Designing a nanobody against a cupin domain-containing protein

The surface our nanobody covered was a patchwork of loops and helices, with hydrophobic side chains lying among charged ones. It belonged to a cupin domain-containing protein from Actinomycetota.

Here is the target: MDADVLDDGNLRLEFTTTGEDSQGQVHEMRATYRPDSALPIAHLHPQQSEHFSVLEGEMWCLVDGVETTLRAGDSIDIPAGSVHQMRNPGAENAVVTWQTRPALRTGEFHRELAVARRSGDISAVLAVVSEYSDVFVVAPQA

And here is the starting nanobody: QVQLVESGGGLVQAEGSLRLSCLVSGDSFVISNFGWYRQAPGKQREFVARIYRDGSTDYADSVRGRFTISKDNSKKTLYLQMGSLQPEDTAVYYCRLDFLGPYWGQGTQVTVSS

Co-folded model of the target and the binder:
Amino acid sequence: MDADVLDDGNLRLEFTTTGEDSQGQVHEMRATYRPDSALPIAHLHPQQSEHFSVLEGEMWCLVDGVETTLRAGDSIDIPAGSVHQMRNPGAENAVVTWQTRPALRTGEFHRELAVARRSGDISAVLAVVSEYSDVFVVAPQA
Amino acid sequence: QVQLVESGGGLVQAEGSLRLSCLVSGDSFVISNFGWYRQAPGKQREFVARIYRDGSTDYADSVRGRFTISKDNSKKTLYLQMGSLQPEDTAVYYCRLDFLGPYWGQGTQVTVSS
């Protein structure tokens, strides 16, 4: 098994269960969101649901227009197709468990995204997003 | 390659005005969120203003009513109009682009003399 830790300076991801491990059923990670983490573009996963559980710190979430703050011990489910954004607005690291069901190409997406992010070239990031539209879709602007 | 290049800084008298610009290269401008941050000597970098993809804005309390963040999608340029400047606004100002991670400019110095 190659290294299962990805760190782009904004988000550190440790793969704890891959699609290969689970026969395609789940991709699970432990994620560390750095302080004042970037506000991700609003997006959805067309065929996958997500579950996040906060282990440390806090996470700001916006899911289908509903804002929630999660703290240690809290969790949230994000259905397939729900437009959402999540970030750590705080001054300390936030640590979550993060499950995506079914796994599909989520592992490959995160690996390629991390490489693109480390390059410092946002055109590379846009190319990865375009290639992986089966697992990540930028929400249309109204 | 993404480059964020700030300009428009300089020396200005108290109560004066400046407009900072951040030119963004690349194709991501329209779909990104942007912010201005500043760092005074010996202090941590702090949030100043944010503009979202949809054009809505957010401001630090210390600048609300005095500073205005805006953007021009056709010029791929982020702006910070700073009015009623005071010596405590002296800092290096950084633009930041948020998409799937933060990207930072190199900064532009603003010095407000009393």

All structures and outcomes came from computation, not from experiments. Numbering runs sequentially along each chain, without an antibody scheme. Every swap was made in the binder, on the best design so far, which I will call the reference.

1. We began with S28A/R53L. In CDR1, S28 rested against target I122. In CDR2, R53 lay against target I41 and Q141 and hydrogen-bonded with A139 and Q141. Once these swaps were introduced, predicted binding improved, and both were kept. A28 still met target I122, but L53 only grazed Q141, and binder Y103 lost a hydrogen bond to target R117. The contacts did not explain the gain.

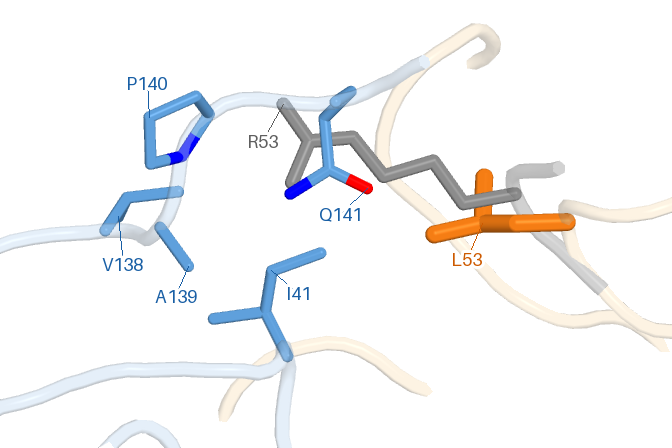
R53L beside target I41, A139 and Q141, with the old side chain gray, the new one orange and the target's residues blue. These views use one predicted model apiece and draw its polar contacts as dashes; some don't hold up in repeat predictions, and the text doesn't count them.

2. Next came N33H/P102I. N33 in CDR1 brushed target L39, while P102 in CDR3 sat against target loop residues N10 and A38. With the pair installed, the binder was predicted to be inferior, and the reference stood. H33 pressed more fully on target L39, and I102 kept proline's partners, so the contacts offered no clear cause.

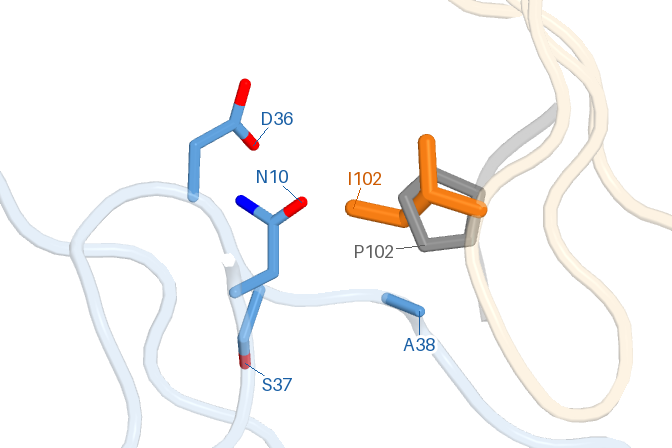
P102I near target N10 and A38.

3. L97P/G101A changed CDR3, where L97 leaned on target I122 and G101 skimmed target N10, A38 and R117. As for this design, it ended up binding far worse in the model and was dropped. It could not be placed reliably on the target. Both swaps restrict the backbone, so either may have distorted the loop.

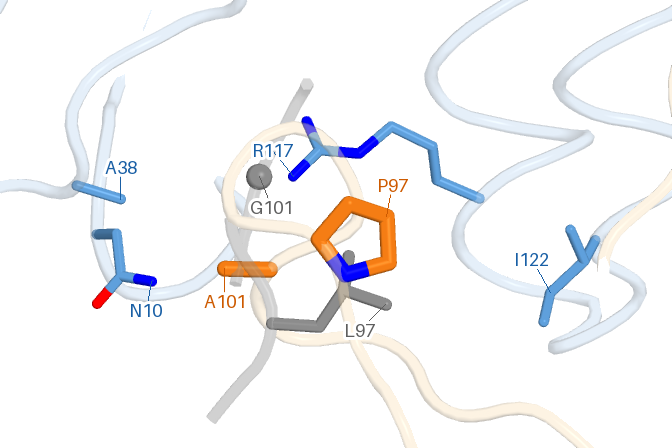
L97P and G101A with target N10, A38, R117 and I122.

4. In N33H/Y52I, both positions faced target L39, N33 lightly and Y52 of CDR2 more closely. Following these swaps, the target was predicted to be bound better, and this became the reference. H33 now settled against target L39, while I52 made only glancing contact. Histidine may have suited that spot better beside a smaller neighbor, or P102I may have been the liability in design 2.

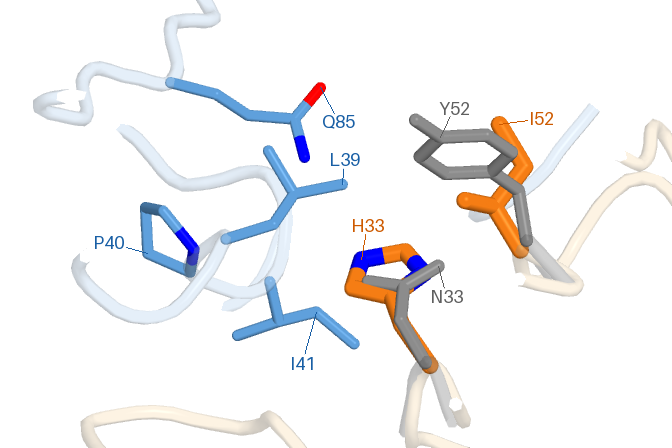
N33H and Y52I around target L39, P40 and Q85.

5. Then came L53S/G101Q. L53 by now lay against target Q141, and G101 still hovered by target N10, A38 and R117. By the model's reckoning, this variant was a stronger binder, and both swaps were carried forward. S53 hardly reached target Q141, but Q101 lay along the target's helical R117 and hydrogen-bonded to its backbone. Binder Q1 and H33 gained hydrogen bonds to target D121 and Q85 respectively, and binder L100 reached target I41, although binder P102 and Y103 gave up contacts with R117. Glutamine's long polar side chain plausibly helped, though serine may have contributed too.

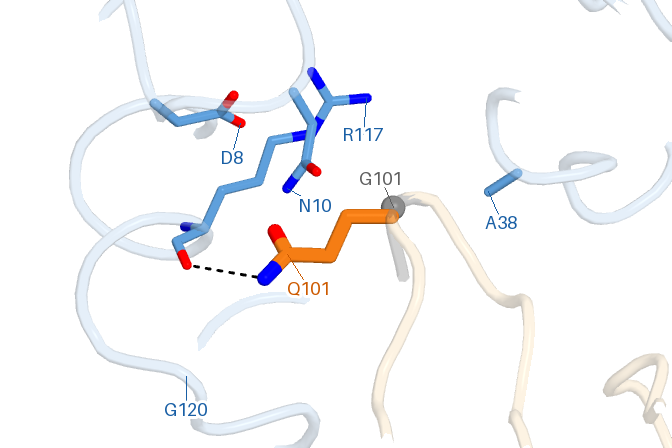
G101Q among target N10, A38 and R117.

6. L100T/Y103W altered two CDR3 residues. L100 nestled among target I41, L113 and F136, its backbone bonded to R117, while Y103 covered target G120 and I122. When these swaps went in, computed binding weakened sharply, and neither was kept. T100 hydrogen-bonded to target R117 and touched V125, and W103 spread onto target D121 and V125, but binder F99 lost its backbone bond to target I41. Small, polar threonine was probably a poor filler for leucine's hydrophobic site, though the bulky tryptophan could share the blame.

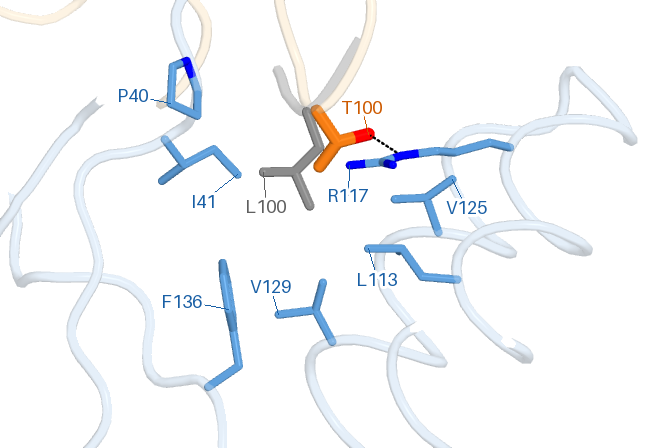
L100T amid target I41, L113, R117, V125 and F136.

7. In L97P/F99M, L97 had been just reaching target I122. F99 had paired its backbone with target I41 and set its ring among I41, I122, V125 and L126. With both swaps installed, the modelled binder proved far inferior and was set aside. No dependable complex emerged. Proline at 97 was again a suspect, as was losing the aromatic ring.

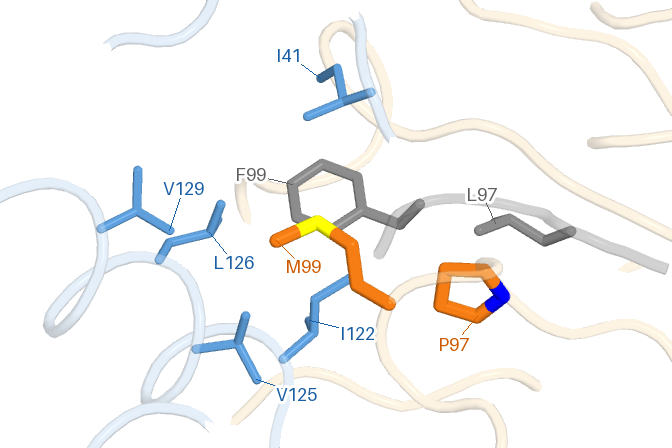
L97P and F99M with target I41, I122, V125 and L126.

8. D27T/P102A paired a CDR1 aspartate that had no lasting partner with the proline on target N10 and A38. This binder ended up with about the same predicted binding, so the reference stayed. T27 met target I122, A102 drew back from proline's partners, and binder R50 formed a salt bridge with target D36. Small gains and losses may have cancelled.

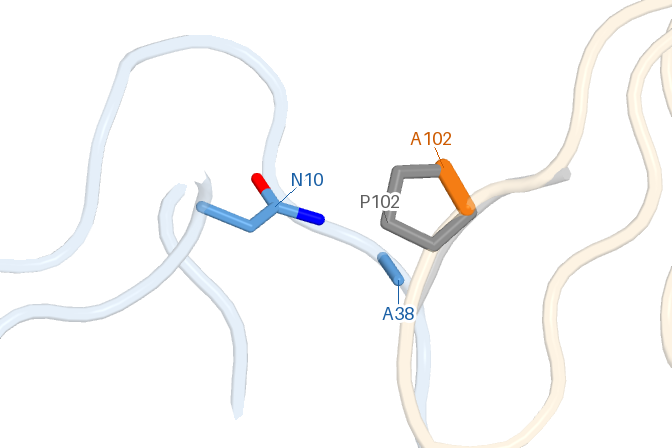
P102A next to target N10 and A38.

9. D27Y/R96Q took the same free aspartate along with R96 of CDR3, which formed a salt bridge with target D36 and hydrogen-bonded to the backbone of D36 and S37, despite the target's positive R87 nearby. Following these swaps, the target was bound far worse in the prediction, and both were discarded. Y27 found target L126, but Q96 held nothing consistently, and binder H33 left target L39 and Q85 for I41. Losing arginine's charge and reach likely loosened the hold on that loop.

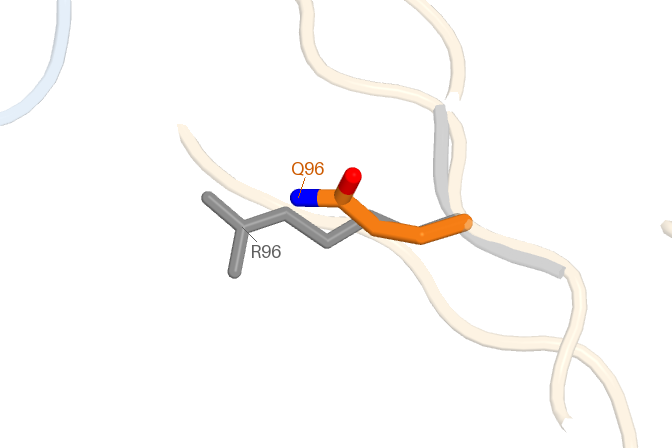
R96Q with the old binder laid onto the new pose, and no target residue near enough to draw.

10. D27N/P102R returned to the unengaged D27 and to P102, on target N10 and A38. By the model's reckoning, this was a much weaker binder, and it went no further. N27 remained free, R102 bonded to the backbone of target P35 and D36, and binder Q101 bonded to that of target D8. Those polar links apparently could not replace a compact side chain's fit.

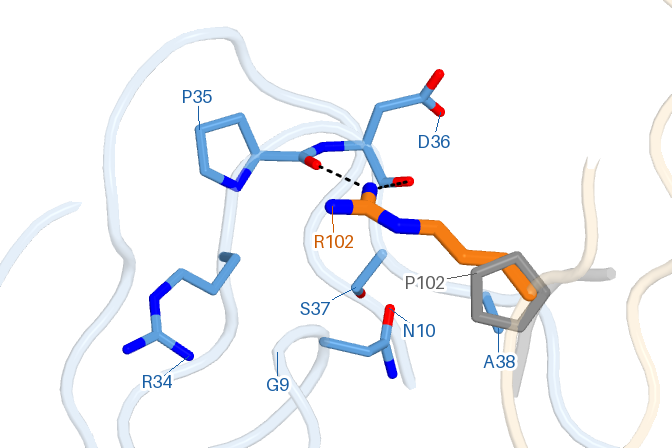
P102R near target N10, P35, D36 and A38.

11. R96K/P102N replaced the arginine holding target D36 and S37 and the proline lying on target N10 and A38. On introducing the pair, expected binding fell steeply, leaving the reference in place. The model found no trustworthy arrangement. Lysine keeps the charge but lacks arginine's broad hydrogen-bonding group, which may have mattered, though P102N could equally have been responsible.

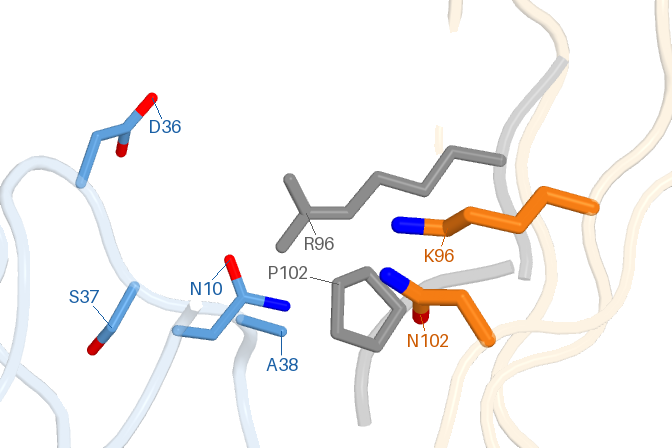
R96K and P102N with target N10, D36, S37 and A38.

12. D27E/A28T stayed within CDR1, where D27 had no stable contact and A28 grazed target I122 and L126. With these installed, the binder was predicted to be roughly equivalent, and the reference was retained. E27 found no partner, while T28 sat more snugly on both helical residues. Extra contact at this edge seemed to count for little.

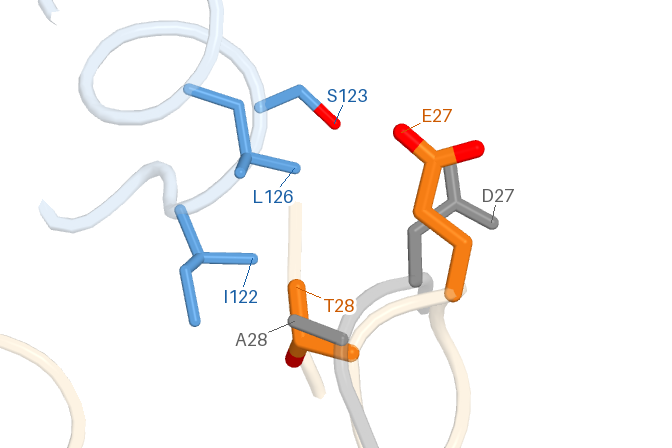
D27E and A28T beside target I122, S123 and L126.

13. A28V/L97S changed two light touches, A28 on target I122 and L126, and L97 on target I122. As for this pair, the binder ended up far worse in computed binding and was dropped. V28 fitted against the helix as threonine had, while S97 lost touch with the target. Since similarly shaped threonine had been tolerated at 28, L97S was the likelier cause, perhaps because leucine supported the shape of CDR3.

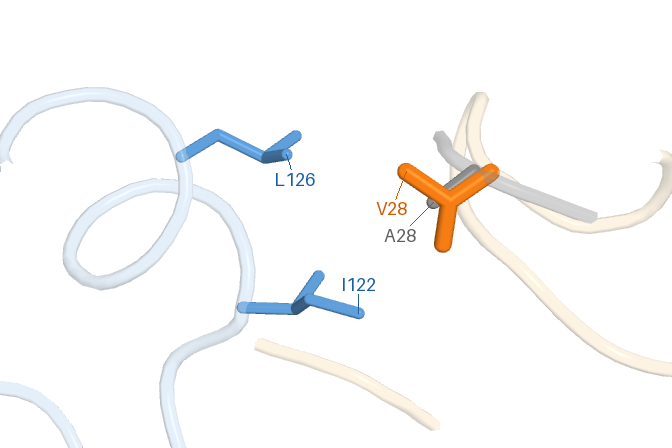
A28V facing target I122 and L126.

14. In S53H/Q101Y, S53 had scarcely met target Q141, and Q101 had rested on target R117 and bonded to its backbone. Following the swaps, the target was predicted to be bound worse, so neither stayed. H53 remained marginal. Y101 lay on target R117 and V125 without the hydrogen bond, although binder P102 regained one to R117. Binder Q1 lost its bond to target D121, and binder L100 slipped off target I41. An aromatic ring here may have shifted the neighboring residues.

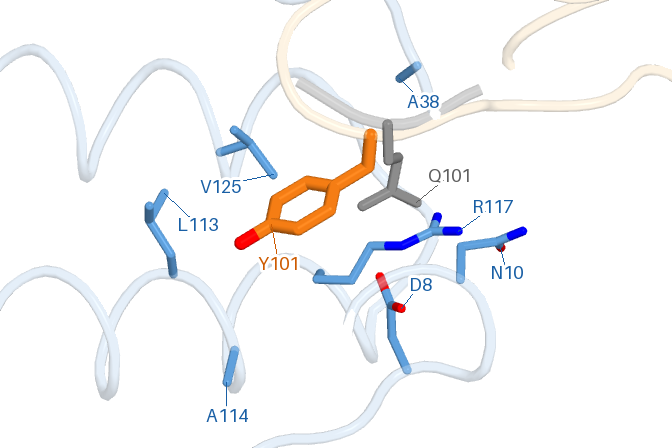
Q101Y among target L113, R117 and V125.

15. R50D/D98S changed two charges. R50 in CDR2 stood near the like-charged target R87, while D98 in CDR3 lay on target A38 and L39 and bonded to the L39 backbone. The model reckoned this variant a far weaker binder, and it was rejected. It had no reliable placement. Serine may have been too short for the backbone bond, or reversing the charge at 50 may have hurt.

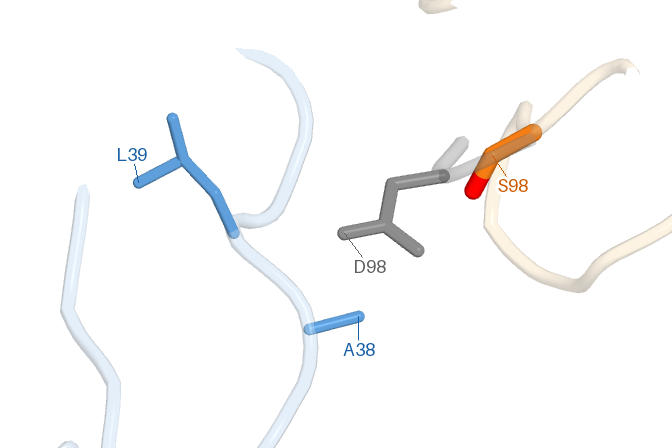
D98S with target A38 and L39.

16. R50E/F99I altered that same arginine near target R87, and the phenylalanine spanning target I41, I122, V125 and L126. When the pair was introduced, predicted binding weakened greatly, and the reference held. E50 found no steady partner. I99 kept its backbone bond and its contact with target I41 and L126, but lost I122 and V125. The smaller side chain probably underfilled the site, although R50E was never tested alone.

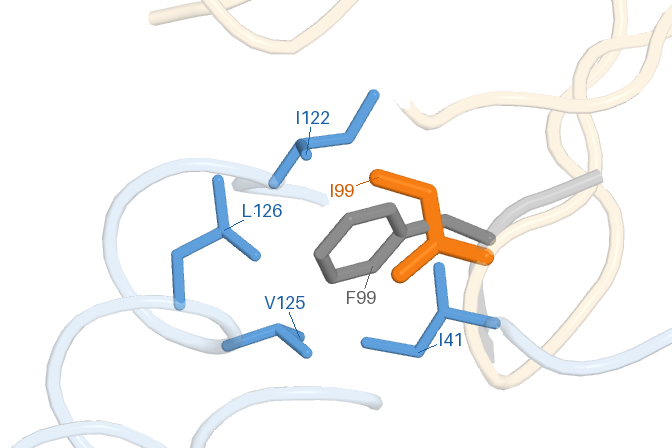
F99I among target I41, I122, V125 and L126.

The best overall was design 5, predicted to bind far better than the start, with a confidently modelled interface. Relative to the start, it carried S28A/N33H/Y52I/R53S/G101Q.

Here is its sequence: QVQLVESGGGLVQAEGSLRLSCLVSGDAFVISHFGWYRQAPGKQREFVARIISDGSTDYADSVRGRFTISKDNSKKTLYLQMGSLQPEDTAVYYCRLDFLQPYWGQGTQVTVSS

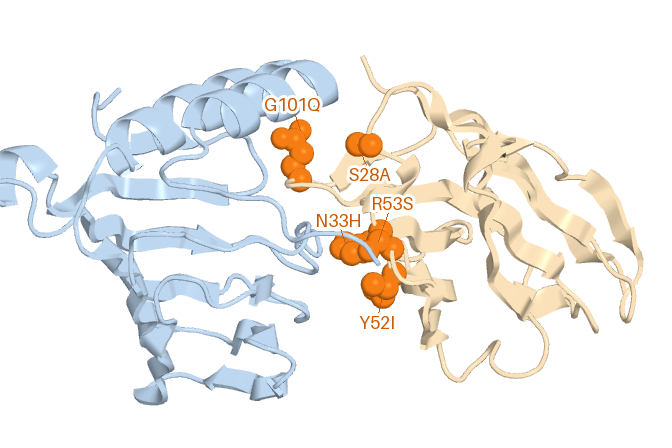
The whole final complex, with the target pale blue, the binder pale orange and the side chains that differ from the start as orange spheres.

So what did this target want? The predictions favored an interface carried by CDR3. Binder R96 and D98 gripped the target loop from D36 to L39, while an aromatic residue at 99 and leucine at 100 filled the hydrophobic surface between target I41 and the helices. They also favored glutamine at 101 against target R117, a compact residue at 102, and histidine at 33 alongside isoleucine at 52 over target L39. Binder positions 27 and 28 tolerated some variety.

Because swaps came in pairs, the warnings remained inferences. The predictions argued against proline or serine at binder position 97, bulk at 102, an acid at 50, and shorter side chains at 96, 98, 99 or 100.